A binder at this site has to cover a small nonpolar patch without stranding the charges around it. The target, a putative bacterial 4-hydroxy-4-methyl-2-oxoglutarate aldolase, offers a mostly helical surface where methionine, isoleucine and alanine lie among glutamates, lysines and an arginine. Burying nonpolar groups is favorable, but a charge stripped of water needs a partner in return.

The target sequence was: MYKELSKFSAATICEALGNKGYLPSGIKPIAKDMKVCGPAYTVQTMPRDNVLLHRAYAYAQAGDVLIVNTSGFYEAGYWGDLMSLGAKTKGINGLVIDACVRDADDIEAMGFPVFSRGLCIRGTSNHGDGTLNEPIIIGDVLINPGDIVVGDRDGVVIVPQNKIEETIEKAMAREAKEERTRAELRKGRVSIDIYGWREKFGW

The starting nanobody was: EVQLVESGGGLVQTGGSLRLSCTASGSDVFAYFGGWYRQVPGTQYELVAGIIDSGRTFYEDSVKGRFTISRDNAKNTLYLQMNSLKPEDTGMYYCAGFEDDSLNKSWGQGTQVTVSS

Backbone model:
Amino acid sequence: MYKELSKFSAATICEALGNKGYLPSGIKPIAKDMKVCGPAYTVQTMPRDNVLLHRAYAYAQAGDVLIVNTSGFYEAGYWGDLMSLGAKTKGINGLVIDACVRDADDIEAMGFPVFSRGLCIRGTSNHGDGTLNEPIIIGDVLINPGDIVVGDRDGVVIVPQNKIEETIEKAMAREAKEERTRAELRKGRVSIDIYGWREKFGW
Amino acid sequence: EVQLVESGGGLVQTGGSLRLSCTASGSDVFAYFGGWYRQVPGTQYELVAGIIDSGRTFYEDSVKGRFTISRDNAKNTLYLQMNSLKPEDTGMYYCAGFEDDSLNKSWGQGTQVTVSS
Repeated sequence: MYKELSKFSAATICEALGNKGYLPSGIKPIAKDMKVCGPAYTVQTMPRDNVLLHRAYAYAQAGDVLIVNTSGFYEAGYWGDLMSLGAKTKGINGLVIDACVRDADDIEAMGFPVFSRGLCIRGTSNHGDGTLNEPIIIGDVLINPGDIVVGDRDGVVIVPQNKIEETIEKAMAREAKEERTRAELRKGRVSIDIYGWREKFGW
Repeated sequence: EVQLVESGGGLVQTGGSLRLSCTASGSDVFAYFGGWYRQVPGTQYELVAGIIDSGRTFYEDSVKGRFTISRDNAKNTLYLQMNSLKPEDTGMYYCAGFEDDSLNKSWGQGTQVTVSS
């Protein structure tokens, strides 16, 4: 059922959730065509420490999306091309990290989806503290293990497991409404008329 | 006022087929979304199949390949073709659609589907 969410843009899913579940705007795909959709395997790392990411891709299930909070330390390359190769070989669907990564050209060429705050060449430490597959927070969004991570060029949205069906319904309904609006726009009508805003606001 | 009327339910043996129909009157209730839902006794309603104007469809995993949703805009009617029916498909079937931007569903009265072994 959750795979049906990949039929919709992250923006449409966010609207279907009532404009909730979106991650901070700084988290973007490192290449424009990268997309993810899958169950969250959550990771909380210590600042500037990536050992739990090495453990995460070893333990996560095929189809999972790794989703990572770095305790506010954004400016290091927590993830690179070798980790991407390892994760891809294990069937991991991608990475979403609230920090930076490196090796962007090799990762893009490999076709492993990565969403990050940017690129940073600074290395990390390997002390190993943190949590795996426990609830995490990124921005204002609580992310439980197994919640659905959906990402595209515009950003990342988290769909709670208990809202998957409702979100699909509302996403389909929203898409139908938007197609009707597109038809009116193509006829030369403008949105303030289509939405009735001239009358609503007294223009 | 919106009215949705389901028909086509009944008793059928395992492996059989039924075709459900839902005709709307009073408004364009399927303008945003038309769906078939079922309630197995003691459970919540679940979305079985959905369709929008573009023809894009959704099917719950247990019915994929066996059920086909369709619509006839001229008749304002939503259909569910149910093939290869199984006892676990037994339940009350409802049609629903979104009437407006609030995304609140309008519901029909339901039609019983019973699949015997």

All structures and binding effects described here were computed, and none was measured. Residues are numbered sequentially along each chain, without an antibody numbering scheme. Every swap was in the nanobody, and each variant was compared with the parent, the best design up to that point.

The first variant combined F33Y in CDR1 with S54G and T57E in CDR2. Phe33 had packed on target Met172 and Ala173, Ser54 had no steady contact, and Thr57 grazed target Lys7 and Met172. It came out behind in the prediction. Tyr33 lay against target Glu169 and Met172, neither Gly54 nor Glu57 found a partner, and binder Arg56 stopped packing on target Glu175. The added charge may have been unwelcome on a glutamate-rich surface.

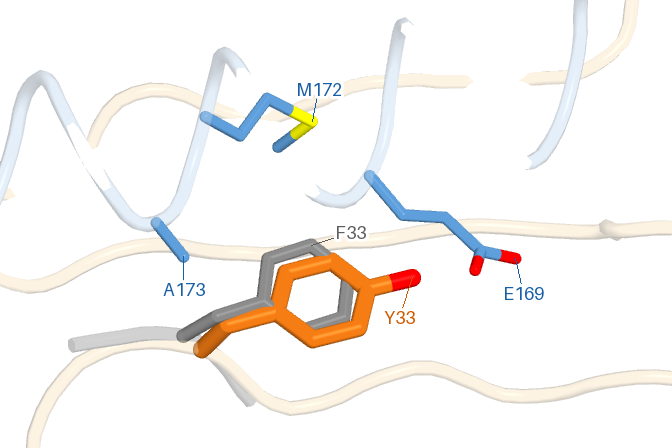
F33Y is shown near target Glu169, Met172 and Ala173, with the old side chain gray, the new one orange and target residues blue. In every panel, a dashed line is a polar contact in that particular model; a bond that most other predictions lack is treated as absent in the text.

Next came D28E, G50I and L103G. Asp28 in CDR1 had brushed target Arg180, Gly50 in CDR2 lay just within reach of target Met172, and Leu103 in CDR3 rested on target Lys170. Predicted binding was much weaker. The complex could not be modelled with confidence, so no new contacts could be read. Isoleucine may have crowded a space that only glycine fitted.

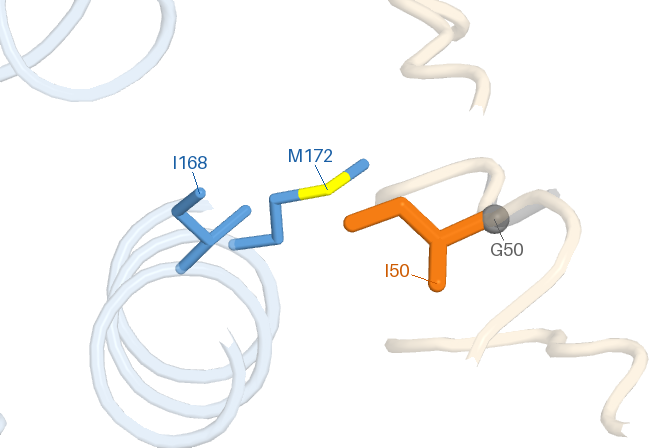
G50I is overlaid on the parent's pose beside target Ile168 and Met172.

Y32W, I52E and R56S changed three well-connected residues. Tyr32 in CDR1 had packed on target Ala173 and Lys177, and Ile52 in CDR2 on target Met172, Glu175 and Ala176. Arg56, also in CDR2, lay against target Lys7, Phe8 and Glu175, hydrogen-bonding to the Lys7 backbone and forming a salt bridge with Glu175. The result was a large predicted loss, with no reliable pose. Adding an acid near target Glu175 while removing its positive partner probably created repulsion.

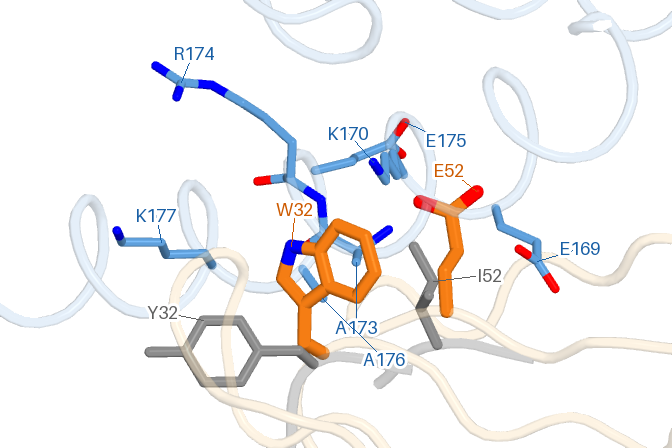
Y32W and I52E are overlaid on the parent's pose near target Ala173, Glu175, Ala176 and Lys177.

Another variant carried F33E, S54H and F98I. Phe33 and Phe98, the latter in CDR3, had shared target Ala173 and touched target Met172 and Glu169 respectively, while Ser54 was free. It fell far behind in the prediction and had no dependable placement. A carboxylate at position 33 would plausibly be a poor cover for methionine and alanine.

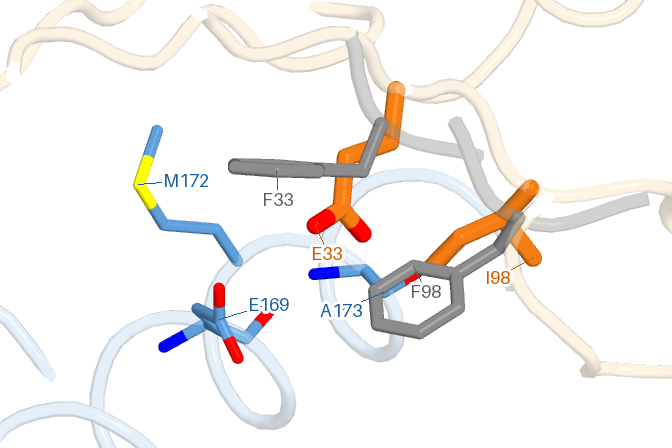
F33E and F98I are overlaid on the parent's pose by target Glu169, Met172 and Ala173.

F33I, S54E and R56F replaced the ring on target Met172, the free serine and the arginine paired with target Glu175. This was expected to be a much weaker binder, and its position was unresolved. Phenylalanine can pack, but it can supply neither arginine's charge nor its side-chain hydrogen bonds, which may have mattered here.

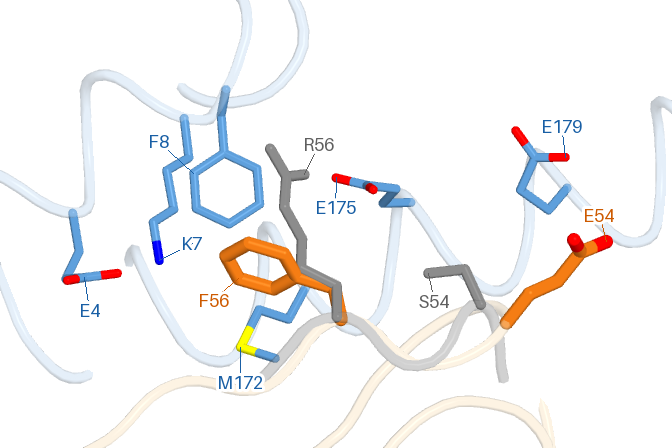
R56F and S54E are overlaid on the parent's pose near target Lys7, Phe8, Glu175 and Glu179.

A31G in CDR1 was tried with G50M and L103Q. The Ala31 backbone had hydrogen-bonded to target Arg180, Gly50 skimmed target Met172, and Leu103 leaned on target Lys170. Predicted binding dropped sharply, leaving no trustworthy pose. Glycine retains the backbone atoms needed for that bond, so a looser loop or crowding at position 50 seemed likelier causes.

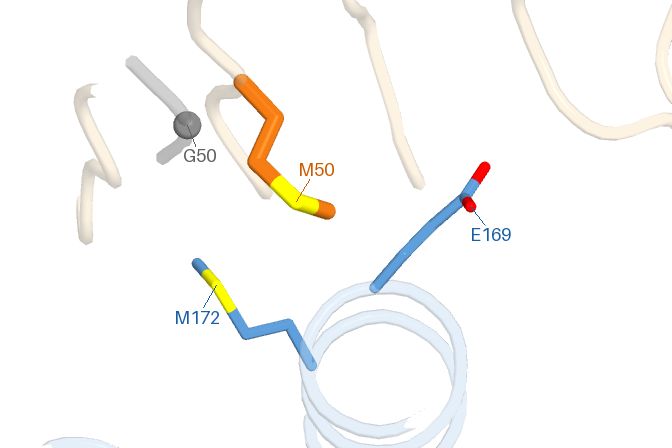
G50M is shown beside target Glu169 and Met172.

D53Y and F58Y, both in CDR2, were joined by L103Q. Asp53 had formed a salt bridge with target Arg180, Phe58 covered target Met1, Glu4, Ile168 and Met172, and Leu103 touched target Lys170. The prediction put this variant far behind, without settling on a binding mode. Tyr53 could not preserve the charge pair, and Tyr58 may have pushed a hydroxyl into largely nonpolar surroundings.

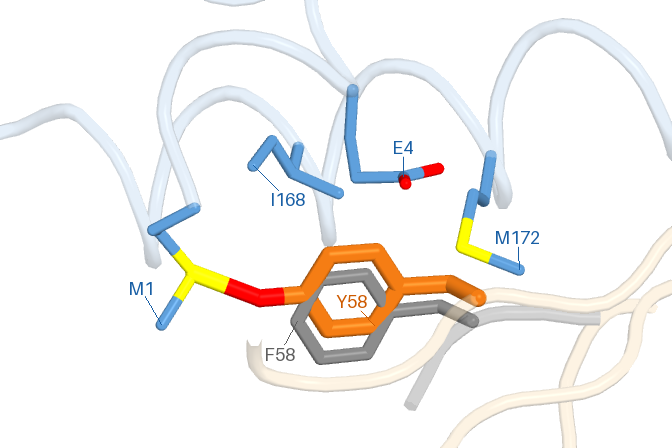
F58Y is shown among target Met1, Glu4, Ile168 and Met172.

I52L came with F98N and N104P in CDR3. Ile52 had sat on target Met172, Glu175 and Ala176, Phe98 on target Glu169 and Ala173, and Asn104 had no lasting contact. A large predicted loss followed, and the geometry was uncertain. Leucine branches farther from the backbone than isoleucine and might have fitted differently, while proline might have distorted CDR3.

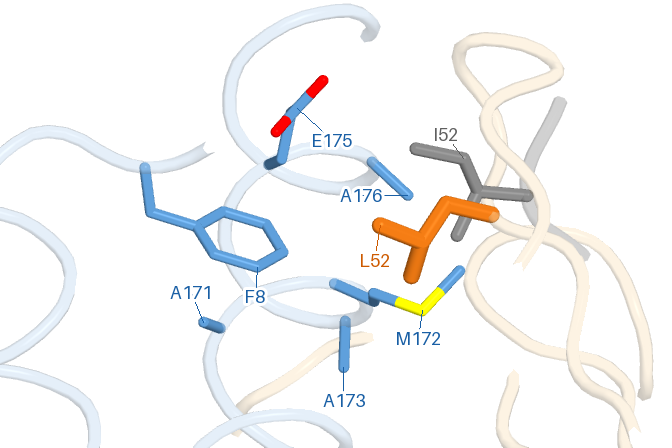
I52L is overlaid on the parent's pose against target Met172, Glu175 and Ala176.

I52L appeared again, now with D28S and D53R. Ile52 had packed around target Met172, Asp53 paired with target Arg180, and Asp28 only grazed that arginine. Predicted binding was far weaker, and no credible complex emerged. The charge reversal would face one arginine with another, a likely cost whatever the leucine did.

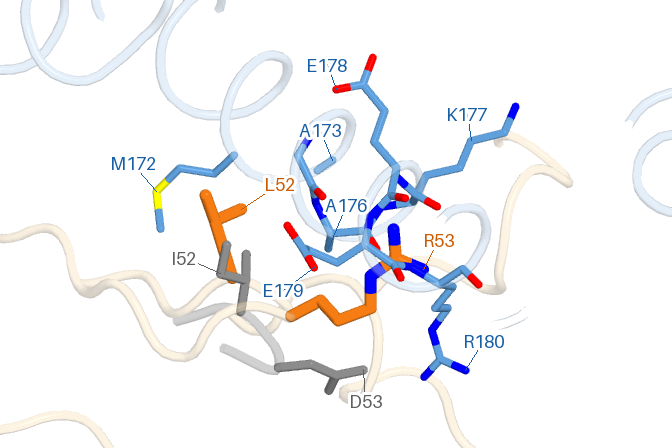
I52L and D53R are overlaid on the parent's pose near target Met172, Ala176 and Arg180.

The next swaps were A31E, G50Y and I51D. Ala31 had held target Arg180 through its backbone, while Gly50 and its CDR2 neighbor Ile51 made only glancing contact with target Met172. The variant was expected to bind much more weakly and could not be placed reliably. Position 51 usually points into a nanobody's core, so a charge there, next to a bulky new ring, may have disturbed the fold.

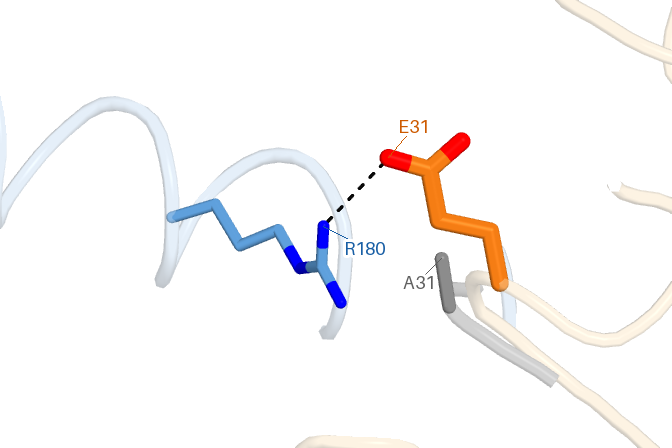
A31E is shown with target Arg180.

D28N, I52E and S54F altered a faint contact with target Arg180, the packing on target Met172, Glu175 and Ala176, and an unengaged serine, respectively. This set came out far behind in the prediction, with its pose in doubt. Arg56 was still present, which suggested that an acid at position 52 could be troublesome even with that positive charge nearby.

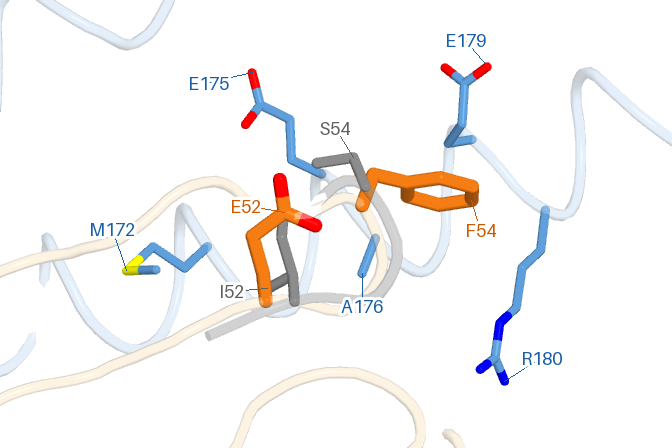
I52E and S54F are shown near target Met172, Glu175, Ala176 and Glu179.

D28S and S54M were combined with D101S in CDR3. Asp28 had scarcely reached target Arg180 and Ser54 had no regular partner, but Asp101 both packed on target Lys177 and formed a salt bridge with it. The predicted loss was large, and no firm pose was found. Serine cannot balance lysine's charge, making the lost pair the leading suspect.

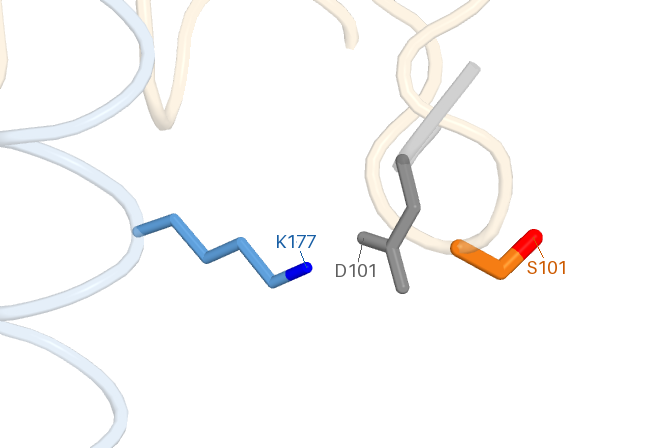
D101S is overlaid on the parent's pose opposite target Lys177.

F58S, F98R and E99V followed. Phe58 had spanned target Met1, Glu4, Ile168 and Met172, Phe98 touched target Glu169 and Ala173, and Glu99 in CDR3 made no steady contact. This was expected to be a far weaker binder, with no convincing orientation. Serine was probably too small and polar to cover target Ile168 and Met172.

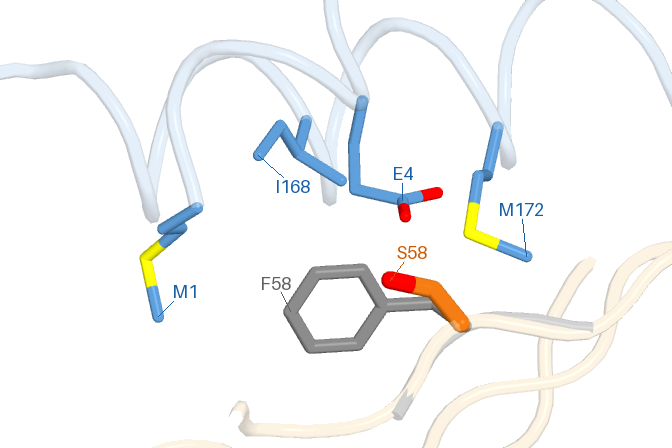
F58S is overlaid on the parent's pose among target Met1, Glu4, Ile168 and Met172.

D53E and F58V were tried with S102D in CDR3. Asp53 had paired with target Arg180, Phe58 lay across target Met1, Glu4, Ile168 and Met172, and Ser102 was unengaged. Predicted binding was much stronger, and this variant became the parent. Glu53 kept the salt bridge, Val58 kept all of the ring's partners except Met1, and Asp102 made no steady contact. Binder Arg56 shifted its packing from target Lys7 to Met172, and the backbone of binder Thr57 gained a hydrogen bond to Lys7. A compact nonpolar residue at 58 may have let CDR2 settle closer, though no swap could be credited alone.

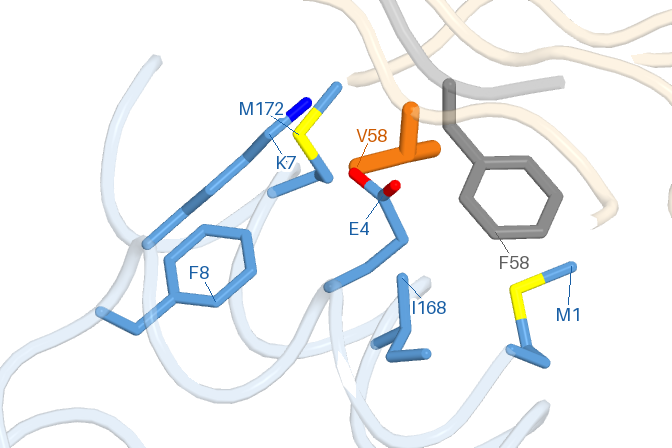
F58V is shown with target Met1, Glu4, Lys7, Phe8, Ile168 and Met172.

On the new parent, G50Y, Y59L and D101N were introduced. Gly50 had been marginally in touch with target Met172, Tyr59 in CDR2 with target Met1 and Glu4, and Asp101 formed a salt bridge with target Lys177. The variant trailed far behind in the prediction and lacked a reliable pose. Asparagine keeps aspartate's shape without its charge, and bulk at position 50 was again a plausible problem.

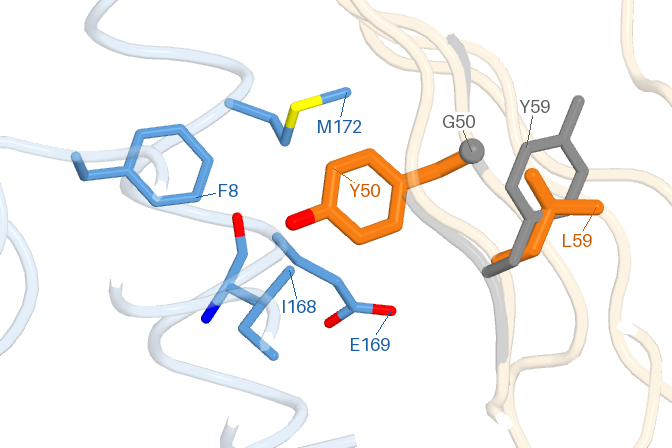
G50Y and Y59L are overlaid on the parent's pose near target Phe8, Ile168, Glu169 and Met172.

F98L, E99A and N104D all lay in CDR3. Phe98 had packed on target Glu169 and Ala173, while the other two had no lasting contacts. The variant came out ahead in the prediction and took over as parent. Leu98 only brushed target Ala173, and Ala99 and Asp104 stayed unengaged. Binder Val58 gained packing on target Phe8, whereas binder Tyr32 and Leu103 let go of target Ala173 and Lys170 respectively. These contacts did not clearly explain the gain, but the ring at 98 was evidently dispensable.

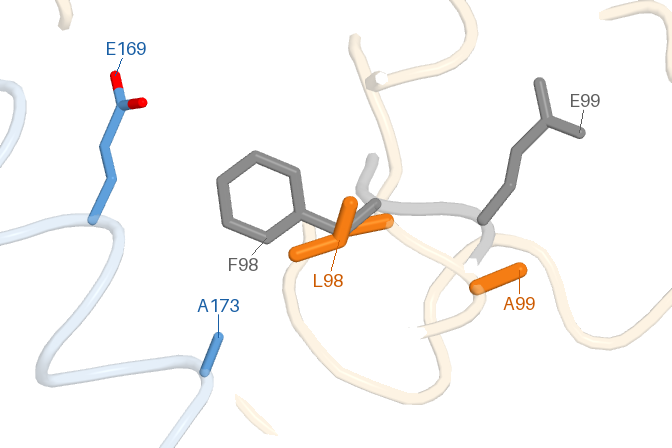
F98L and E99A are shown near target Glu169 and Ala173.

D28N, Y32K and R56T were made on that parent. Asp28 now had no steady contact, Tyr32 packed on target Lys177 and Arg180, and Arg56 lay on target Phe8, Met172 and Glu175, still paired with the glutamate. Predicted binding weakened greatly, and the placement became uncertain. Lys32 would face positive charges, while Thr56 would lack arginine's reach and charge, and either could have contributed.

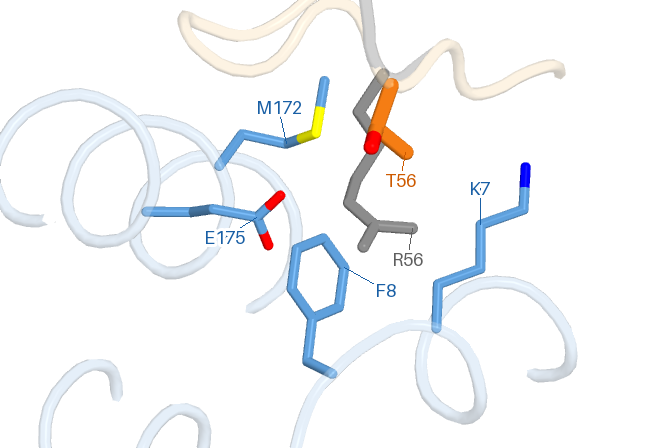
R56T is overlaid on the parent's pose near target Lys7, Phe8, Met172 and Glu175.

Y32D, E53F and S54R changed the tyrosine resting on target Lys177 and Arg180, the glutamate paired with Arg180, and a serine that by now grazed target Glu175. The outcome was a large predicted loss. Asp32 packed on target Ala173 and Lys177 and took over the salt bridge to Arg180, which also gained a hydrogen bond from the backbone of binder Ala31. Phe53 and Arg54 found no steady partners, however, and binder Val58 and Asp101 lost their packing on target Phe8 and Lys177 respectively. Moving the salt bridge apparently did not make up for what was given up.

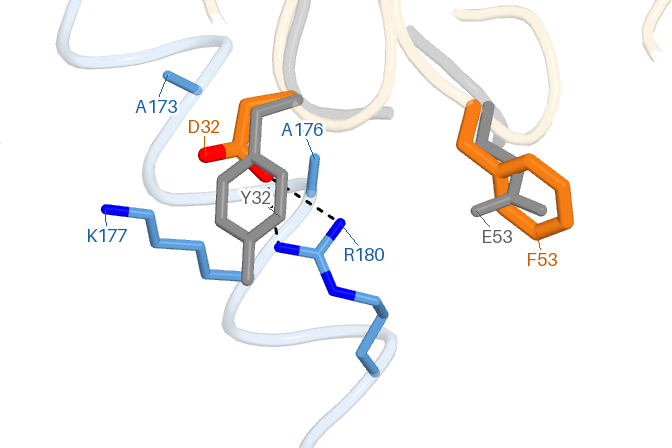
Y32D and E53F are shown near target Ala173, Ala176, Lys177 and Arg180.

The best design overall carried D53E, F58V and S102D together with F98L, E99A and N104D. It was expected to be a much stronger binder than the starting nanobody, and its interface was modelled with confidence.

Its sequence was: EVQLVESGGGLVQTGGSLRLSCTASGSDVFAYFGGWYRQVPGTQYELVAGIIESGRTVYEDSVKGRFTISRDNAKNTLYLQMNSLKPEDTGMYYCAGLADDDLDKSWGQGTQVTVSS

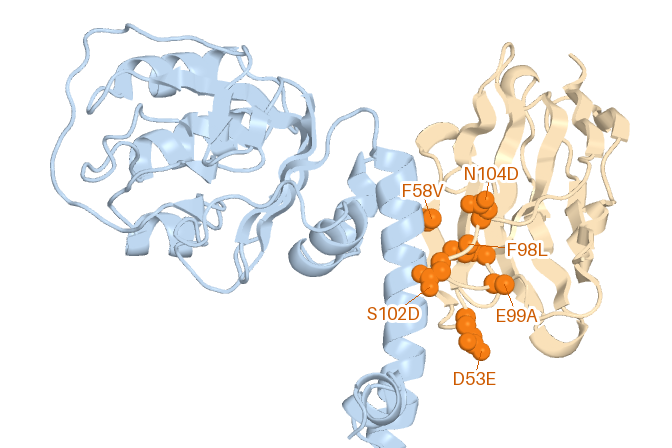
The whole final complex is shown with the target pale blue, the binder pale orange and side chains that differ from the start as orange spheres.

The predictions favor nonpolar cover over target Met172, supplied by binder Phe33, Ile52 and Val58, with the compact valine also reaching target Phe8 and Ile168. Around this patch they favor matched charges: binder Arg56 against target Glu175, an acid at binder position 53 against target Arg180, and binder Asp101 against target Lys177. Binder Tyr32 adds aromatic packing on those two basic residues. Other contacts persisted but were never varied: binder Tyr37 and Lys105 with target Glu169, binder Leu47 with target Glu165, binder Asp61 with target Met1, and binder Lys64 with target Glu4.

The predictions argue against enlarging Gly50, replacing Ile52 or Arg56, removing the negative charge at 53 or 101, and putting polar groups at 33 or 58. Because swaps always came in groups, these are patterns across variants, and no single swap's effect was isolated. Overall, the predictions favor close-fitting nonpolar side chains at the center and an opposite charge for each of the main charged residues on the rim.